# Side-chain swaps in a nanobody against FliS

The starting design is a 120-residue nanobody modelled against a mostly helical surface of FliS, the flagellar export chaperone of *Enterococcus italicus*.

Target sequence: MNYQNAQANYLANQILSASPNRLIELLFENAIKQTKLAEMAVEKQDILAIHTHLIKAQKIVSELQQSLNPEVNPELTNDLEALYEFIYQKLVTANINKESKSIQEAQKLLMELLETWQTIMVQQ

Starting nanobody: QVQLVESGGGLVQPGGSLRLSCAASGFTSNNYLMSWVRQAPGEGFEWVSSIYNDFVKLDGDSAKGRFTTSRDDAKNTLYLQMSNLQPEDTGVYYCATQAVRFLSVSDVSWGQGTQVTVSS

The two are predicted to dock like this:
């Protein structure tokens, strides 16, 4: 066994062990940020900015879907998959119609998901 | 299998700049977190920065204000632009990756490292 490789992996895992969970929290935070920026763009009637920010939010939601591991807690994973799909479709609708109502609906759900995620991480 | 090759290290004077590159291969999806980690002589590892995409990034204390992390998904390459380098920045700089997974731990893949030396 290569002792230096094993030691390096152990220390790296300690340094990076929270990174996937912190990344998921950041994905929620950044998706919410993009929806807020899209809302501001709707108020300014800035069509390109609305599109830009909503596409970024859609990409983040898709990446959250891809982060799901169905082998870990499949009932929760199925519920999250359905919820992410619903949020994604709200963002698509908002982008098509260039309107704030669907943005706000998606944003509310993302904020609830963030709060739930933060609660799970504290209890663990 | 993920493979990571760092380059761009070298000798630089204090106040100088370097751009490190990490060429990655063997990814089957884009759902990876990429990180820079460094090890100064005789010291432990220090996390420098992590990047998921061009608008989701995490910077460690050593990176704030001086280092910029970026990722070129088309070339599958991670960059660390370092400026105003000081002797305490001397060390081996590693590229590392891990898959982003919900509620599970992913193995970290490491590159071999590139040496950065800041000395007059």
């Amino acid at each position: 066994m290569n002792y230096q490789n094993a030691q390096a992996n152990y220390l790296a895992n300690q340094i990076l062990s929270a990174s996937p969970n912190r990344l998921i929290e950041l994905l929620f935070e950044n998706a919410i940020k993009q929806t807020k920026l899209a809302e501001m763009a709707v108020e300014k009637q800035d069509i390109l900015a609305i599109h830009t920010h909503l596409i970024k939010a859609q990409k983040i939601v898709s990446e959250l879907q891809q982060s799901l591991n169905p082998e870990v807690n499949p009932e929760l994973t199925n519920d999250l998959e359905a919820l992410y799909e619903f949020i994604y479709q709200k963002l698509v609708t908002a982008n098509i119609n260039k309107e704030s109502k669907s943005i706000q609906e998606a944003q509310k759900l993302l904020m609830e998901l963030l709060e739930t995620w933060q609660t799970i991480m504290v209890q663990q | 299998q993920v493979q990571l090759v760092e380059s761009g290290g070298g000798l630089v004077q204090p106040g100088g700049s370097l751009r490190l590159s990490c060429a990655a291969s063997g990814f089957t999806s884009n759902n990876y977190l990429m990180s820079w980690v460094r090890q100064a002589p005789g010291e432990g590892f220090e996390w420098v920065s992590s990047i998921y995409n061009d608008f989701v990034k995490l910077d460690g204390d050593s990176a704030k204000g001086r280092f910029t992390t970026s990722r070129d998904d088309a070339k599958n390459t991670l960059y660390l632009q370092m400026s105003n380098l000081q002797p305490e920045d001397t060390g081996v700089y590693y590229c590392a990756t891990q898959a982003v997974r919900f509620l599970s731990v992913s193995d970290v893949s490491w590159g071999q490292g590139t040496q950065v030396t800041v000395s007059s």

Numbering runs sequentially along each chain rather than by an antibody scheme. Every structure and binding verdict here comes from computation, not experiment.

The nanobody's framework residues Phe45, Trp47 and Trp110 lie along FliS between Ala8 and Ile15. CDR1 touches FliS Leu23, while CDR2 spans the helical stretches around FliS Leu27 and Ile60. CDR3 covers FliS Leu16 and Pro20, pairs its backbone with Ser67 and reaches Trp117.

All swaps are in the nanobody. Each mutant is compared with its parent, the best design up to that point.

## V56F and L58I

In CDR2, Val56 rests on FliS Leu27 and Asn30, and Leu58 on FliS Leu26. Are V56F and L58I likely to strengthen binding?

No, they probably weaken it, and the parent stays. The mutant cannot be placed reliably, so its contacts are unknown. A phenyl ring may be too bulky at position 56.

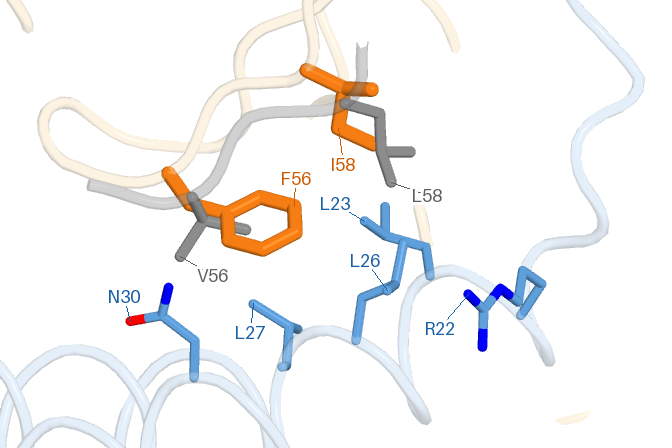
V56F and L58I near FliS Leu26, Leu27 and Asn30, with old side chains gray, new ones orange and target residues blue. These views use one predicted model apiece and draw its polar contacts as dashes; some don't hold up in repeat predictions, and the text doesn't count them.

## V56I, L58I and S104Y

Val56 and Leu58 cover FliS Leu26, Leu27 and Asn30, while CDR3's Ser104 grazes FliS Asn69 and Val72. Is the V56I, L58I and S104Y mutant an upgrade or a downgrade?

Neither; it is a predicted sideways move, and the parent stays. Both isoleucines keep the old contacts, Ile56 adds FliS Ile60, and nanobody Val105 meets FliS Pro20. Tyr104 finds no steady partner. Similar aliphatic shapes seem tolerated here.

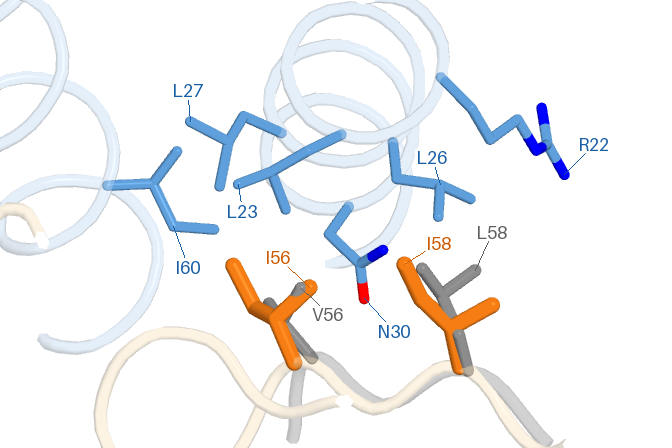
V56I and L58I beside FliS Leu26, Leu27, Asn30 and Ile60.

## S35L and V100H

CDR1's Ser35 brushes FliS Leu16, and CDR3's Val100 sits on FliS Leu23. True or false: S35L with V100H would cost some binding.

True, predicted binding is lost, and both swaps are dropped. No dependable pose emerges. Polar histidine may suit the hydrophobic surroundings poorly, or Leu35 may crowd its site.

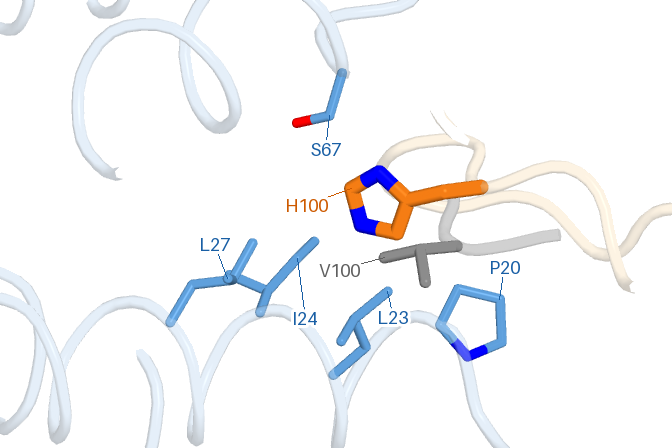
V100H among FliS Pro20, Leu23, Ile24, Leu27 and Ser67.

## K57R and R101L

Lys57 in CDR2 has no lasting target contact, and Arg101 in CDR3 skims FliS Ser67 and Asn69. Would K57R and R101L be worth keeping?

Yes, modelled binding improves, and this mutant becomes the parent. Arg57 just reaches FliS Leu26, and Leu101 lightly touches FliS Ser67. Such faint contacts do not explain the gain.

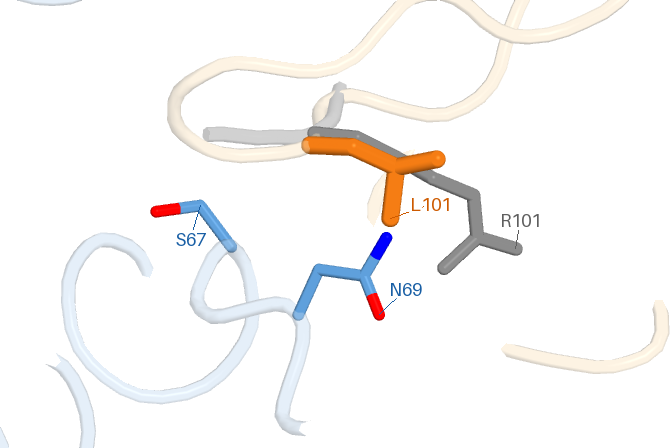
R101L beside FliS Ser67 and Asn69.

## L58H and Q98R

In this parent, Leu58 lies against FliS Arg22 and Leu26, and CDR3's Gln98 against FliS Leu16. Do L58H and Q98R impair binding?

Yes, predicted binding is badly impaired, so the parent stands. The mutant has no reliable placement. Histidine may spoil a hydrophobic contact, and arginine may bring a bulky charge onto a nonpolar surface.

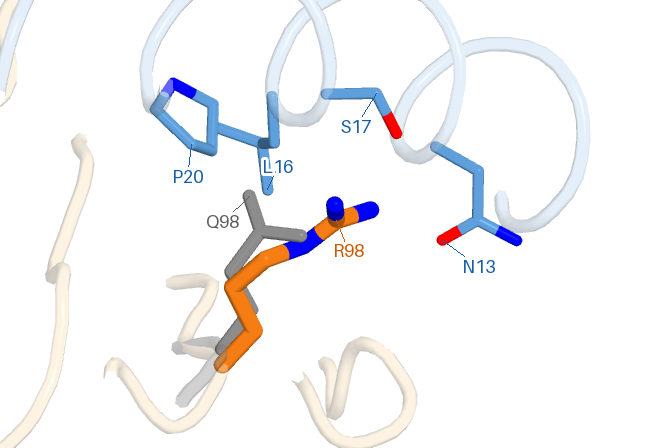
Q98R laid onto the parent's pose, near FliS Asn13, Leu16, Ser17 and Pro20.

## F55W and L103Q

CDR2's Phe55 leans on FliS Lys56, Lys59 and Ile60, and CDR3's Leu103 on FliS Trp117. Are F55W and L103Q likely to strengthen binding?

No, they probably weaken it greatly, and neither is kept. The pose is uncertain. The larger indole could fit poorly, while glutamine offers FliS Trp117 less hydrophobic surface than leucine does.

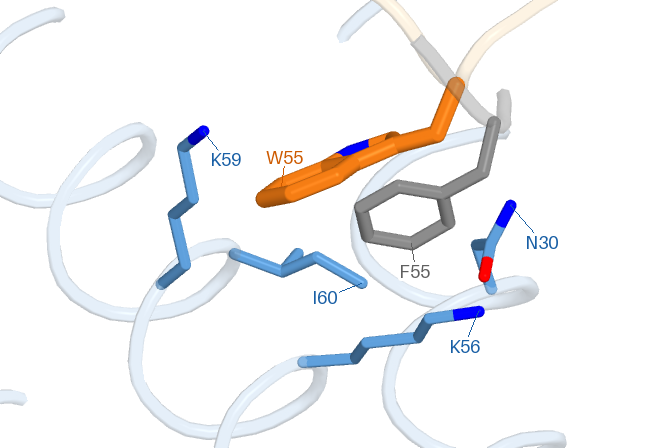
F55W near FliS Asn30, Lys56, Lys59 and Ile60.

## N53D, V56A and V100F

CDR2's Asn53 touches FliS Lys59 and hydrogen-bonds to Glu63. Val56 contacts FliS Leu27 and Asn30, and Val100 contacts FliS Leu23. Do N53D, V56A and V100F make an upgrade or a downgrade?

A large predicted upgrade, and all three carry forward. Phe100 spreads across FliS Pro20, Leu23, Ile24, Leu27 and Ser67, while Ala56 settles on FliS Leu23 and Leu27. Asp53 forms a salt bridge with FliS Lys59, though close to the like-charged Glu63. Nanobody Ser50 gains a hydrogen bond to FliS Ser19. Filling the hydrophobic patch plausibly helps, but the swaps' shares cannot be separated.

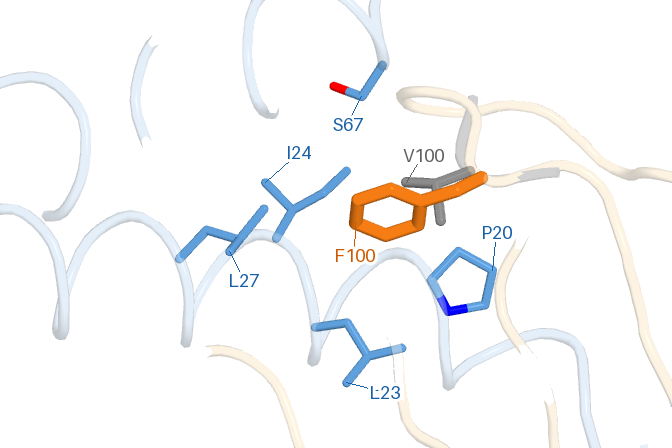
V100F among FliS Pro20, Leu23, Ile24, Leu27 and Ser67.

## F100L, L103T and S104D

Phe100 occupies the patch around FliS Leu23, Leu103 meets FliS Trp117, and Ser104 now hydrogen-bonds to FliS Asn69. True or false: F100L, L103T and S104D would cost some binding.

True, computed binding falls steeply, and the parent stays. Leu100 retains only FliS Ile24, Thr103 and Asp104 lose steady contact, and Asp53's salt bridge disappears. The smaller side chains at 100 and 103 probably leave hydrophobic surface uncovered.

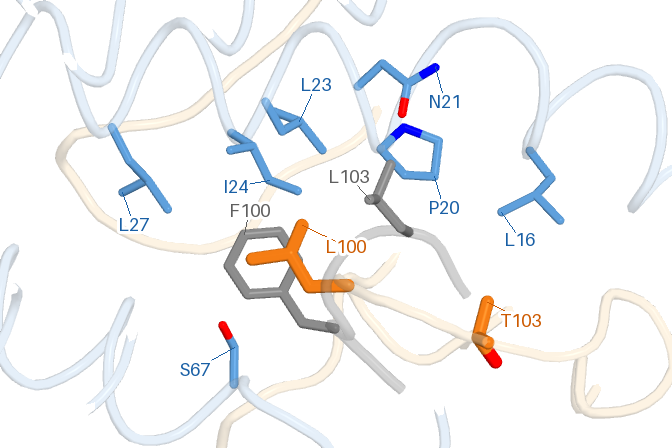
F100L and L103T with FliS Pro20, Asn21, Leu23, Ile24 and Leu27.

## S50E, D53E and A96K

In CDR2, Ser50 bonds to FliS Ser19, and Asp53 pairs with FliS Lys59 near Glu63. CDR3's Ala96 grazes FliS Leu16. Would S50E, D53E and A96K be worth adopting?

No, predicted binding declines sharply, and no trustworthy pose remains. Long charged side chains at 50 and 96 may be hard to bury where small ones sat.

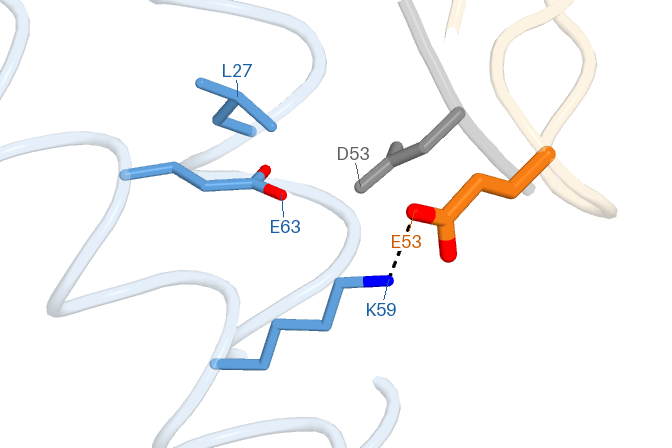
D53E near FliS Leu27, Lys59 and Glu63.

## L33I and Y52F

CDR1's Leu33 contacts FliS Pro20 and Leu23, and CDR2's Tyr52 contacts FliS Leu27 and Glu63. Do L33I and Y52F impair binding?

No, they improve predicted binding and join the parent. Both keep the same partners, although Asp53 loses its salt bridge and Leu101 its contact with FliS Asn69. The contacts do not account for the gain; shedding a hydroxyl might make the ring easier to bury.

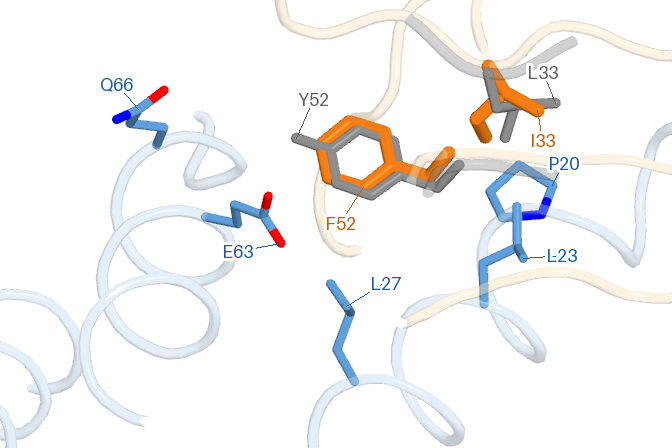
L33I and Y52F with FliS Pro20, Leu23, Leu27 and Glu63.

## F52L and F55W

Phe52 rests on FliS Leu27 and Glu63. Phe55 contacts FliS Asn30, Lys56, Lys59 and Ile60, its backbone hydrogen-bonding to Asn30. Are F52L and F55W likely to strengthen binding?

No, they probably weaken it, and the parent stays. Leu52 loses FliS Glu63, Trp55 loses both lysines, and Phe100 slips off FliS Leu23, though Phe102 gains packing against FliS Ser67. Phenylalanine may match one or both CDR2 sites more closely.

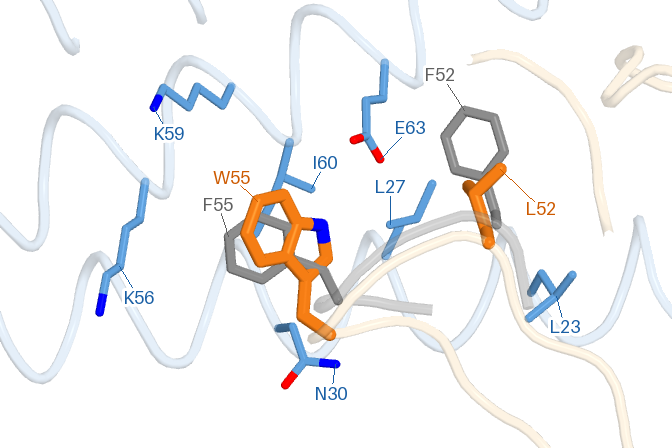
F52L and F55W near FliS Leu27, Asn30, Lys56, Lys59, Ile60 and Glu63.

## S35R, F55E and L103M

Ser35 now sits against FliS Leu16, Phe55 between FliS Asn30 and the Lys56 to Ile60 stretch, and Leu103 on FliS Trp117. Is the S35R, F55E and L103M mutant an upgrade or a downgrade?

A large predicted downgrade, so it is discarded. Its placement is unresolved. Despite the nearby FliS lysines, glutamate probably cannot replace the ring's packing, and Arg35 may lack room.

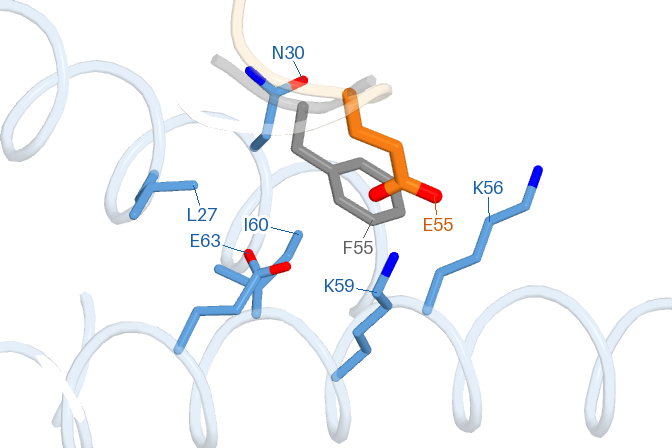
F55E laid onto the parent's pose, near FliS Asn30, Lys56, Lys59 and Ile60.

## F52W and R57F

Phe52 touches FliS Leu27 and Glu63, while Arg57 skims FliS Leu23 and Leu26. True or false: F52W with R57F would cost some binding.

True, much of the modelled binding is lost, and neither swap survives. With no reliable pose to inspect, crowding by the added aromatic bulk is only a guess.

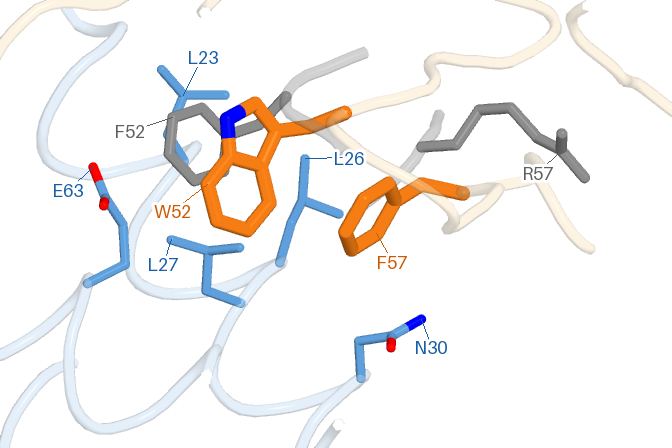
F52W and R57F beside FliS Leu23, Leu26, Leu27 and Glu63.

## N31D and F100Y

CDR1's Asn31 hydrogen-bonds to the backbone of FliS Gln66, and Phe100 nestles among FliS Pro20, Leu23, Ile24, Leu27 and Ser67. Would N31D and F100Y be worth keeping?

No, predicted binding drops a long way. The nanobody takes a different pose, with Tyr100 on FliS Lys59 and Glu63 and Asp31 without a steady partner. The hydrophobic patch may reject a hydroxyl, and aspartate cannot donate a side-chain hydrogen bond as asparagine can.

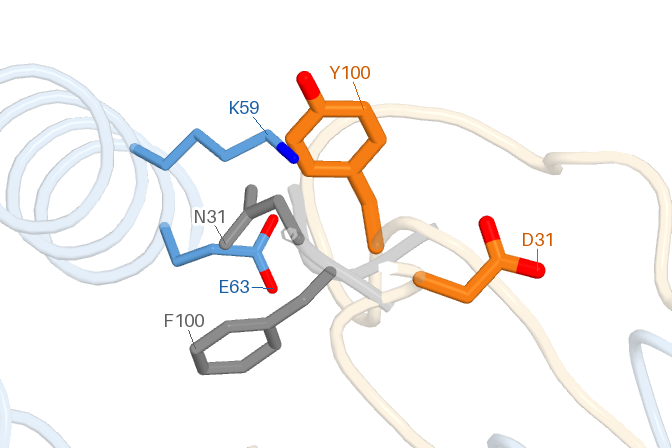
N31D and F100Y with FliS Lys59 and Glu63, the parent laid onto the new pose.

## S50F and F102R

Ser50 bonds to FliS Ser19. CDR3's Phe102 pairs backbones with FliS Ser67 and sets its ring against Leu68, Leu80 and Trp117. Do S50F and F102R impair binding?

Yes, computed binding is severely impaired, and the parent stays. The pose shifts: Phe50 meets FliS Leu23, while Arg102 loses the backbone bond and only brushes FliS Asn69. Bulk at 50 or charge at 102 could each displace the nanobody.

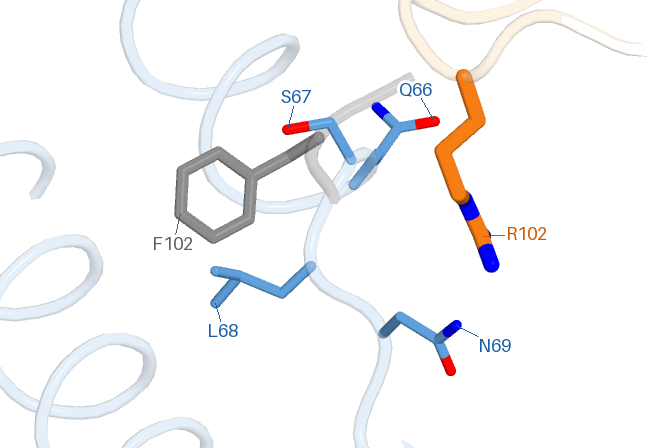
F102R near FliS Gln66 to Asn69, the parent laid onto the new pose.

## S50F and V108N

Ser50 hydrogen-bonds to FliS Ser19, and CDR3's Val108 lies on FliS Asn13 and Leu16. Are S50F and V108N likely to strengthen binding?

No, they probably weaken it greatly and are dropped. Asn108 keeps FliS Leu16 and hydrogen-bonds to Asn13, but Phe50 lands on FliS Leu23 and Leu26 in a shifted pose. Nanobody Asn31, Ile33 and Trp47 lose contacts. Both S50F mutants shift, suggesting that this ring acts as a wedge.

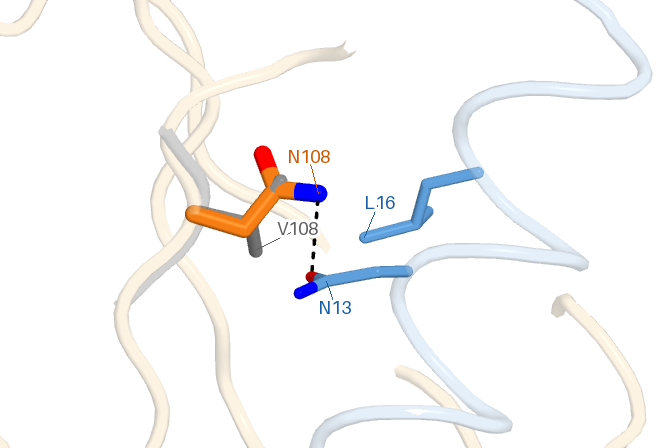
V108N beside FliS Asn13 and Leu16, the parent laid onto the new pose.

## D53E and L101F

Asp53 sits near the like-charged FliS Glu63, and Leu101 grazes FliS Ser67 and Asn69. Do D53E and L101F make an upgrade or a downgrade?

A steep predicted downgrade, leaving the parent in place. Glu53 forms a salt bridge with FliS Lys59 and Phe101 rests on FliS Ser67, but the pose shifts. Asn31 loses its bond to FliS Gln66, and Ile33 leaves FliS Pro20 and Leu23. The local gains apparently come at CDR1's expense.

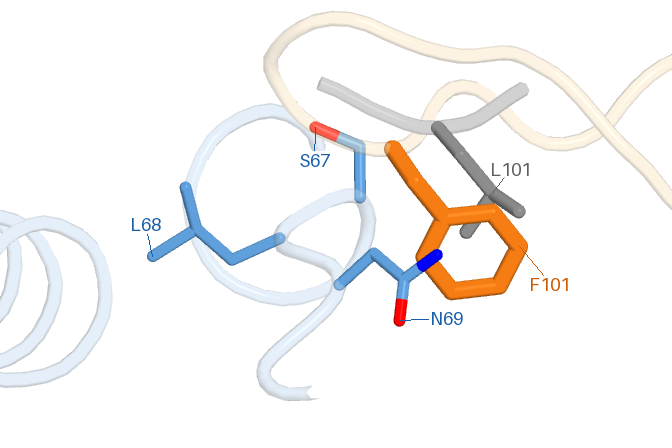
L101F beside FliS Ser67, Leu68 and Asn69.

## N31Q and F102A

Asn31 bonds to the backbone of FliS Gln66. Phe102 pairs backbones with FliS Ser67 and contacts Leu68, Leu80 and Trp117. True or false: N31Q with F102A would cost some binding.

False; predicted binding rises, and both swaps are kept. Gln31 lies against FliS Gln66, and Ala102 keeps the backbone bond while giving up the ring's contacts. Leu103's backbone gains a hydrogen bond to FliS Asn21 and Asp53 regains its salt bridge, though Phe52 leaves FliS Leu27. Removing the ring may let CDR3 settle better, but Gln31 could also contribute.

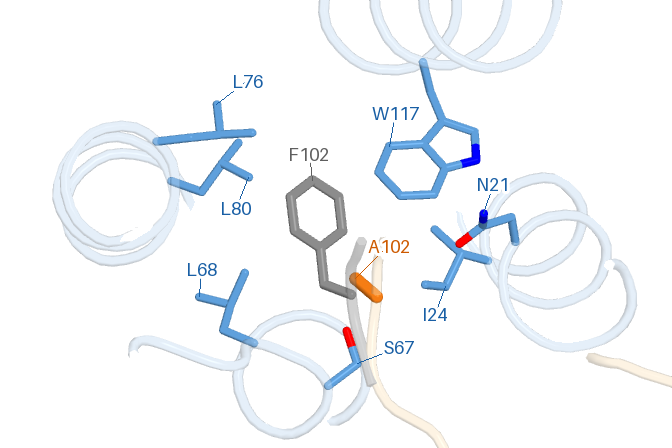
F102A with FliS Asn21, Ser67, Leu68, Leu80 and Trp117.

## What does FliS want from a binder?

The best design carries N31Q, L33I, Y52F, N53D, V56A, K57R, V100F, R101L and F102A. It is predicted to bind far better than the start, with a confidently modelled interface.

Final nanobody: QVQLVESGGGLVQPGGSLRLSCAASGFTSNQYIMSWVRQAPGEGFEWVSSIFDDFARLDGDSAKGRFTTSRDDAKNTLYLQMSNLQPEDTGVYYCATQAFLALSVSDVSWGQGTQVTVSS

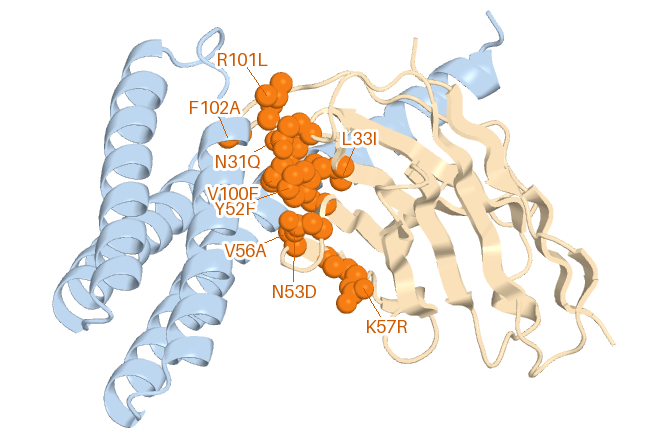
The whole final complex, with FliS pale blue, the nanobody pale orange and side chains that differ from the start as orange spheres.

Because every mutant combines swaps, preferences at single positions are inferences. The predictions favor a hydrophobic center over FliS Pro20, Leu23, Ile24 and Leu27, covered by nanobody Phe100 with Ile33 and a compact Ala56 alongside. In CDR2 they favor phenylalanines at 52 and 55, an aliphatic side chain at 58, and aspartate at 53 facing FliS Lys59.

In CDR3, the backbone bond from position 102 to FliS Ser67 appears to matter more than a large side chain, so alanine serves. Leu103 covers FliS Trp117, and Ser104 bonds to FliS Asn69. Small serines suit positions 35 and 50, opposite FliS Leu16 and Ser19, while nanobody Phe45, Trp47, Gln98, Val108 and Trp110 hold the target's N-terminal stretch.

The predictions disfavor bulk or charge at nanobody positions 35 and 50, polar rings or leucine at 100, tryptophan at 52 or 55, and glutamate at 53 or 55. Above all, they favor side chains that fit without unseating the contacts around them.